Tuning a minibinder against Komagataella phaffii glutathione transferase

The starting design was a 79-residue minibinder with four helices and a C-terminal tail, set against a largely helical surface of glutathione transferase from Komagataella phaffii. Every structure and binding outcome here was computed, and none was measured.

Target: MSTPKIVTSSPKIIVHWLNQSRANYIIWFLEELGLTYEVKVYERDKNMRAPEELKKIHPLGKSPVLEVDGEILAESGYMMSYLLKNYDKDYRLTPSSIALQNKVDYYLHYSEGSFHPPEVMLVVLNVTRKKLPFGIKFLGGKILDAIADNYALPEVVTHLNYLENNLEGQEYFCGDKLSAADIILSFPLRNSLKLLRNPERERKNYPNVLAWLDRISKREGYKKAQEMDKEHPAKF

Starting binder: DDDDDDDLYESLSDILEWIAEIFFGDDLSLEEFIAIFTDLPDDFDDELDGFLNNPDKINQFMNQLARVVFGIDDYKDVL

Predicted starting complex, target first:
Amino acid sequence: MSTPKIVTSSPKIIVHWLNQSRANYIIWFLEELGLTYEVKVYERDKNMRAPEELKKIHPLGKSPVLEVDGEILAESGYMMSYLLKNYDKDYRLTPSSIALQNKVDYYLHYSEGSFHPPEVMLVVLNVTRKKLPFGIKFLGGKILDAIADNYALPEVVTHLNYLENNLEGQEYFCGDKLSAADIILSFPLRNSLKLLRNPERERKNYPNVLAWLDRISKREGYKKAQEMDKEHPAKF
Amino acid sequence: DDDDDDDLYESLSDILEWIAEIFFGDDLSLEEFIAIFTDLPDDFDDELDGFLNNPDKINQFMNQLARVVFGIDDYKDVL
């Protein structure tokens, strides 16, 4: 006969971390939960191509990817939900009410399904435009600019206005305390402000987002995630 | 950077032919596509507007760019 083994709350976590990617906020997330983790760094080449080694970890070559006690987790929203459900027993990032918890779930899906795609589209378009050879830059550039100016950027602006309004009268996306919603939105929101046509002027249209960014940037976990990005800068 | 630009040329040529297929139809050669720079079709702006109103074609195009430029099959995974 055996007694139940006391389960510790200290899982073995390995972060497969690609530089210049959404993997940044997974570091911040783990720091806020107070979880111990190891980082395996993967660096993009000078063309921003991800290394092939990522496919050995997950067949689709995605980042971030987590190992949690040997289990491979992909999809940022799922891995955050998984970690909250299994390891946020002190409710550091889990709101007290079911209504706010449902709002966190909404933002986990919204960020990855609705906000990230047009934001990344602008990045892909901008990088491609810089790499176009002179001889084909005119027509290729016209097509890339048309997608950026008439499809992707209007979508990003719509999302920025939506999120600006959602922050009205509150400090964080799910109330007065930090949640996973803030963490998963931090990357696309921070980047989207830089992708505006005239960033210095246009970011002033989003004072609630700017105040929120200033607030989250003071957190020690956020700073650690940003320090990792600085240690592994883009090569181009 | 020059050496990588040469490699990117071949990849961007493939993108350019794919762009031509999207806007001007199938079987357009690279030579015919380049010639379009000097004599754009009268309906080019209408074709572009049709493309911009088709999210599936936009996503397909973005995935081709991500594959060629970043080596990633789904553009949403680039970052």

The binder's first three helices lay along target I136, L139, K142, A146 and I147. Helix 4 covered a hydrophobic stretch including target M121, V124, L125 and I143, while the tail made backbone hydrogen bonds to target R22, R44 and H116. Each variant was built on the best design so far, called the template.

1. D4E in helix 1 and F33L in helix 2 replaced residues with no steady target contact. The pair tended to leave predicted binding alone and was not kept. E4 formed a salt bridge with target K46, perhaps too exposed to add much, and L33 made no lasting contact.

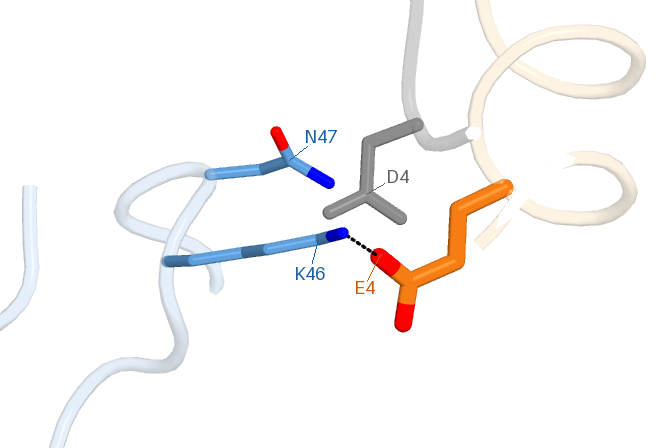
D4E near target K46 and N47, with the old side chain gray, the new one orange and target residues blue. Dashes in these pictures mark polar contacts in a single prediction; the text counts only contacts that most of the models share.

2. Y75K replaced a tail tyrosine that rested on target P117 and M121. Carrying it, the binder was predicted to bind far worse than the template. No reliable pose emerged, probably because a flexible, charged lysine could not stand in for a ring on that nonpolar patch.

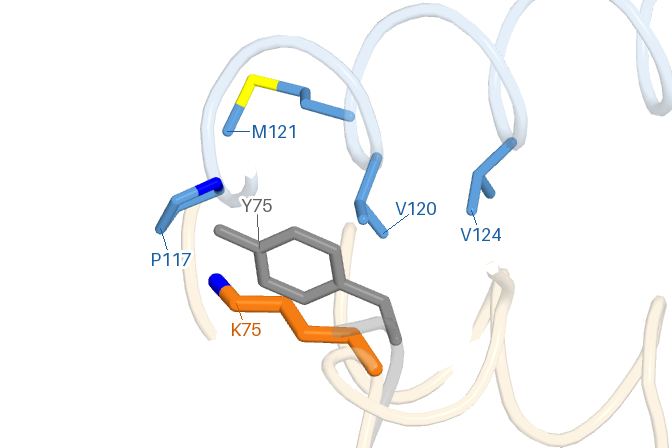
Y75K with target P117, V120, M121 and V124.

3. D4P came with P55V, L65K and F70V in helix 4. D4 had no steady partner, P55 grazed target Y151, L65 met target V124 and T128, and F70 met target M48, V124 and V127. The prediction: a far worse binder, with no dependable pose. Burying a lysine and removing a ring were plausible causes, though neither was isolated.

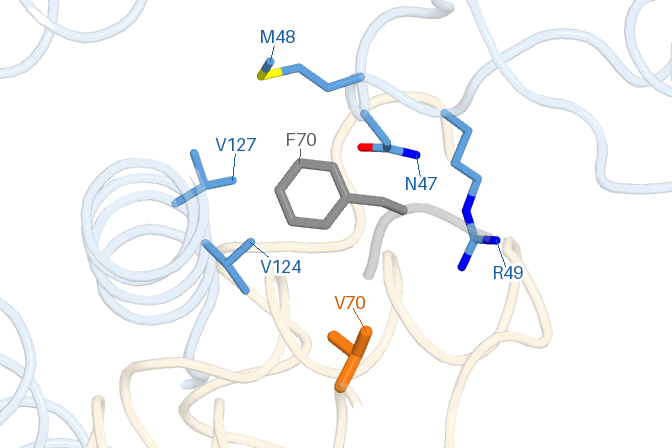
F70V, with the variant laid onto the template's pose, near target M48, V124 and V127.

4. Consider V78I and L79I in the tail, where V78 touched target V124 and L79 sat against target V120, V123 and F187. Together they worsened predicted binding. Both backbone hydrogen bonds survived and I79 kept the leucine's partners, but I78 lost target V124, suggesting that side-chain shape mattered here as well as hydrophobicity.

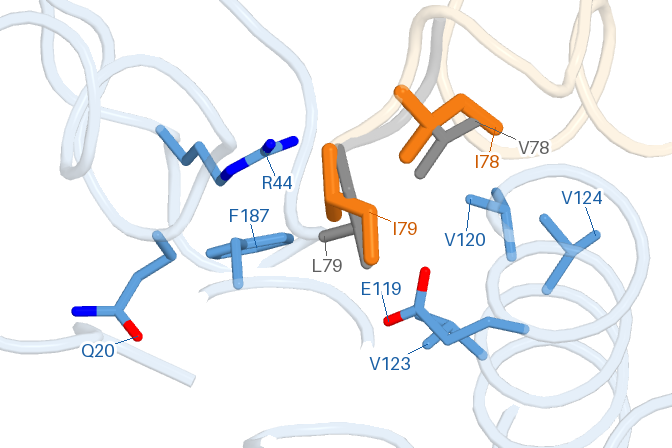
V78I and L79I among target R44, V120, V123, V124 and F187.

5. D4Q changed a residue without a steady contact, and L52Y replaced a helix 3 leucine lying on target A146 and I147. With both, the binder was expected to bind worse. Q4 hydrogen-bonded to target N47, while Y52 kept the old partners, reached target N150 and hydrogen-bonded to the A146 backbone. However, binder L48 lost target A146, so the bulky ring may have disturbed neighboring packing.

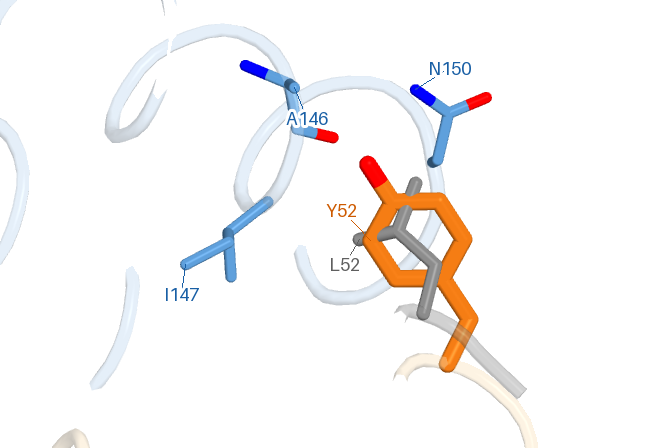
L52Y beside target A146, I147 and N150.

6. F24Y in helix 1 and K57L in helix 4 altered residues with no regular hold on the target. The result: a far better predicted binder, and the new template. Neither new residue made a steady contact, but binder Y9, L16 and I36 gained target I136, G140 and L139, respectively. The helices may have settled differently, although neither substitution could be credited alone.

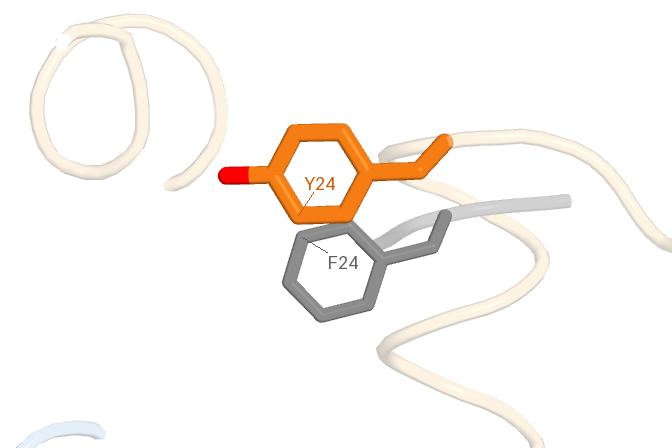
F24Y, with no target residue close enough to draw.

7. L8M, F37W, L40I and F70V changed four interface residues. L8 had touched target K131, F37 target I136 and L139, and L40 target F138 and K142. F70 had its nonpolar patch plus a backbone hydrogen bond to target A50. The set greatly worsened predicted binding. M8 and W37 only brushed the target, I40 kept just K142, and V70 just M48. Binder I19, L65 and I72 also lost contacts, pointing to a broadly loosened interface.

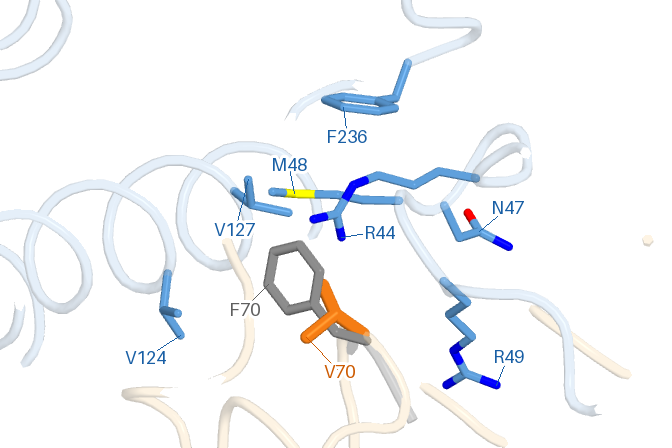
F70V with target M48, R49, V124, V127 and F236.

8. L16I replaced a helix 1 leucine lying against target I136 and G140. Carrying this alone, the binder was modelled as binding far worse. I16 kept G140 but traded I136 for target L139, and binder L79 lost target F236. Branching next to the backbone probably suited this close helical contact poorly, though the contact changes seemed small for so large a drop.

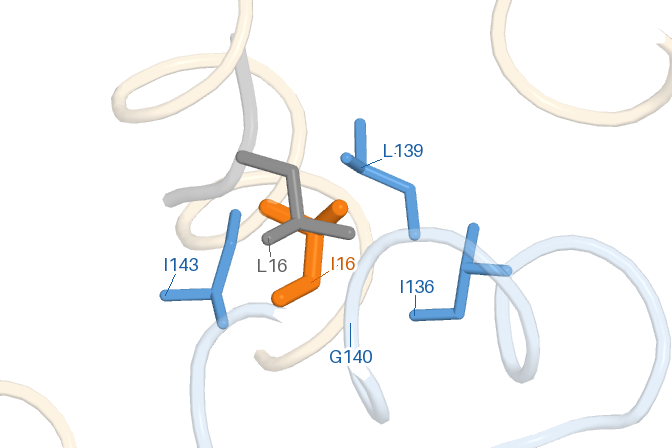
L16I facing target I136, L139, G140 and I143.

9. Y9H and L12I in helix 1 accompanied I72V and Y75K in the tail. Y9 had covered target P133, G135 and I136, L12 had skimmed that region, I72 had met target A50, and Y75 target P117 and M121. The computed outcome: a far worse binder that could not be placed reliably. Y75K might have sufficed, given variant 2, so the others could not be judged.

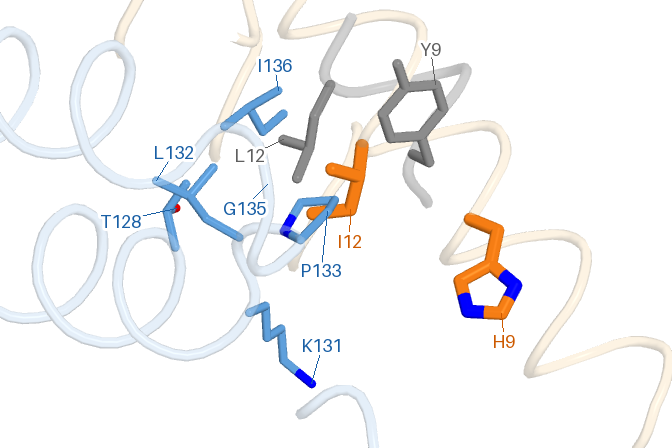
Y9H and L12I near target K131, P133, G135 and I136.

10. Consider I34M, L52T, L65I and K76R. I34 in helix 2 had no steady contact, L52 lay on target A146 and I147, L65 on target V124 and T128, and K76 engaged target H116 and P117. The combination improved predicted binding and became the template. M34 stayed unengaged and I65 kept the leucine's partners, while T52 added target N150 and R76 added a backbone hydrogen bond to target R22. Binder D45 also gained a salt bridge with target K142. These polar additions may have helped, but no substitution was tested separately.

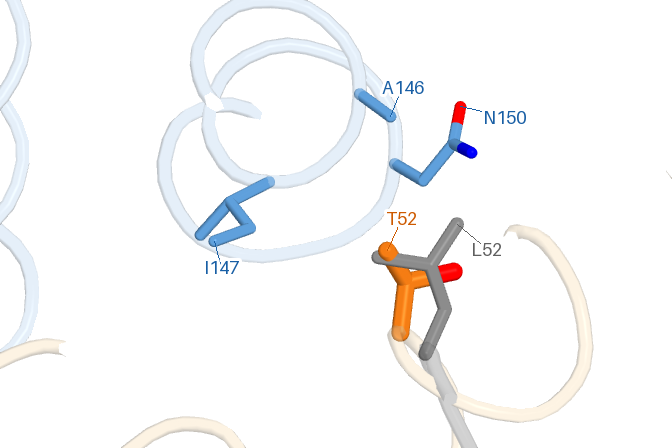
L52T beside target A146, I147 and N150.

11. L40Y replaced a leucine in the loop after helix 2 that touched target F138 and K142. Carrying it, the binder was predicted to bind better, and it became the template. Y40 itself held no steady contact, so the benefit was probably indirect. Binder L12, L30 and F33 gained target P133, I136 and L139, respectively, while binder L16, I36 and F37 each lost a contact.

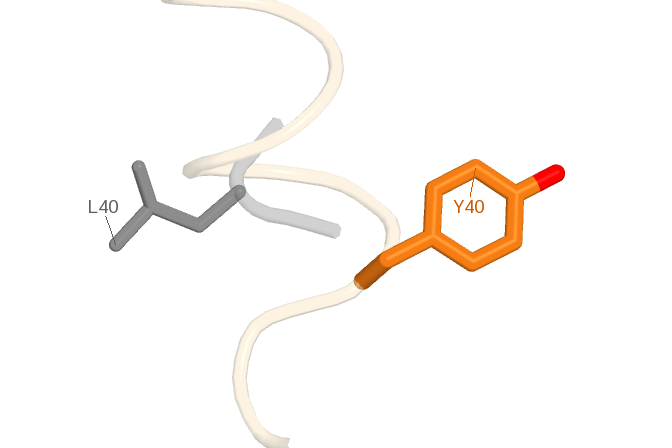
L40Y, with the earlier binder laid onto the variant's pose and no target residue close enough to draw.

12. F44M and D45E in helix 3 came with V69A and L79P. F44 had rested on target L139 and I143, D45 had paired with target K142, and V69 had engaged target R49 and K131. L79 had held target R22, V120, V123 and F187. The prediction: a worse binder. E45 kept the salt bridge, but M44 disengaged, A69 made only a backbone hydrogen bond to K131, and P79 moved to target L18 and R44. Lost hydrophobic packing likely contributed, and proline's lack of an amide hydrogen might explain the missing R22 bond.

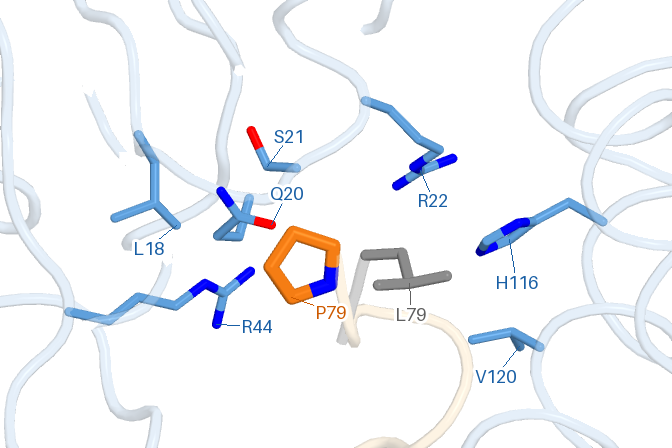
L79P among target L18, R22, R44 and V120.

13. Y9Q, F51V, F70K and D77E removed three rings and lengthened a tail acid. Y9 had covered target P133, G135 and I136, F51 target I147, and F70 target M48, V124 and V127, while D77 had paired with target K62. Together they sharply worsened predicted binding, leaving no trustworthy pose. Stripping aromatic cover and putting a charge on a nonpolar patch were the likely costs.

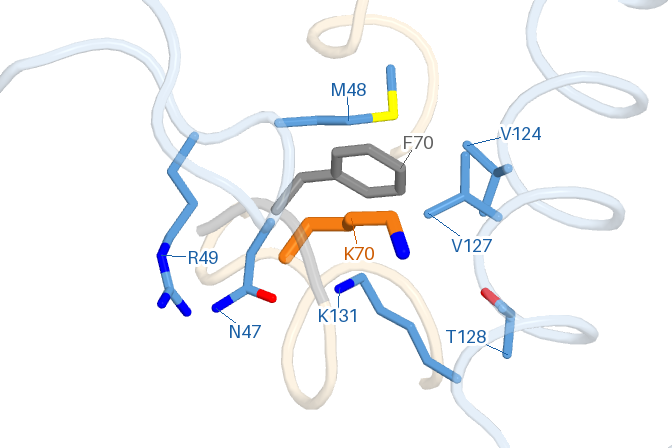
F70K near target M48, V124, V127 and K131.

14. M34D replaced a helix 2 methionine that only grazed target G135 and L139. With aspartate there, the binder was expected to bind worse than the template. D34 made no steady contact. Binder Y40 picked up target F138 and K142, and L16 swapped target L139 for G140, but binder L12 and L30 lost the contacts gained in variant 11. The charge may have shifted how the first two helices sat.

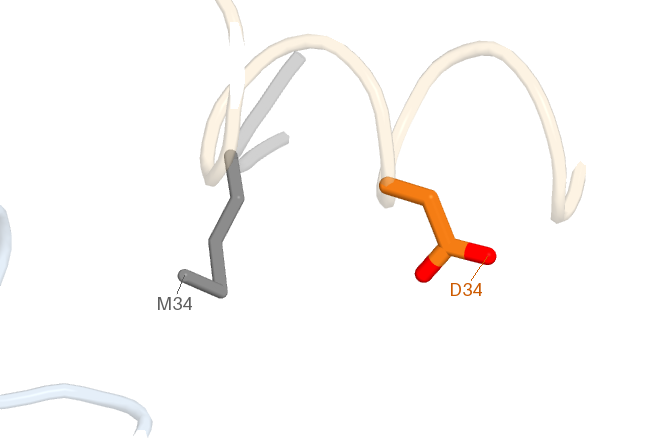
M34D, with the earlier binder laid onto the variant's pose and no target residue close enough to draw.

15. L12A trimmed a leucine on target P133 and I136, and Y75Q replaced the ring on target P117, V120 and M121. The modelled result: a far worse binder. Both new side chains made only glancing contact, and binder Y9 and F37 lost partners too. Both substitutions probably buried less nonpolar surface, though their shares could not be separated.

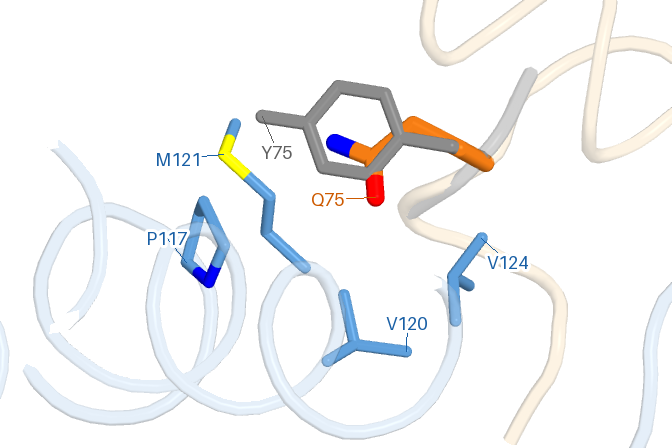
Y75Q with target P117, V120, M121 and V124.

The best design was variant 11, which carried F24Y, I34M, L40Y, L52T, K57L, L65I and K76R. Its interface was modelled with confidence, and it was predicted to bind far better than the start.

Final binder: DDDDDDDLYESLSDILEWIAEIFYGDDLSLEEFMAIFTDYPDDFDDELDGFTNNPDLINQFMNQIARVVFGIDDYRDVL

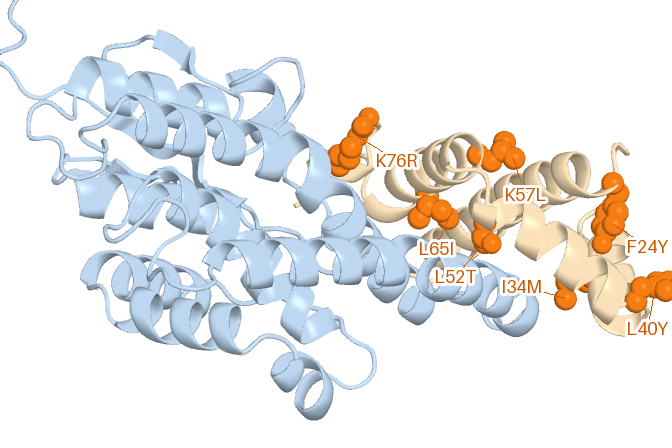
The final complex, with the target pale blue, the binder pale orange and side chains that differ from the start as orange spheres.

Against this target, the predictions favored broad, closely fitted hydrophobic cover. Binder Y9, L12 and L16 covered the region around target I136, with leucine clearly preferred over isoleucine at 16. Phenylalanines at binder 37, 44, 51 and 61 lined the target helix from F138 to I147, and binder M62 and F70 covered target V124. In the tail, the models favored a ring at 75, valine and leucine at 78 and 79, and backbone hydrogen bonds to target R22, R44 and H116. Polar binder residues fitted where they had partners: D45 with target K142, a compact T52 with N150, and D77 with K62.

Positions without steady contact also mattered, since Y24 with L57, and later Y40, improved predicted binding. The predictions argued against lysine at 75 and aspartate at 34. On the less certain evidence of combined substitutions, they also disfavored a small or charged residue at 70, lysine at 65, a bulky ring at 52 and proline at 79.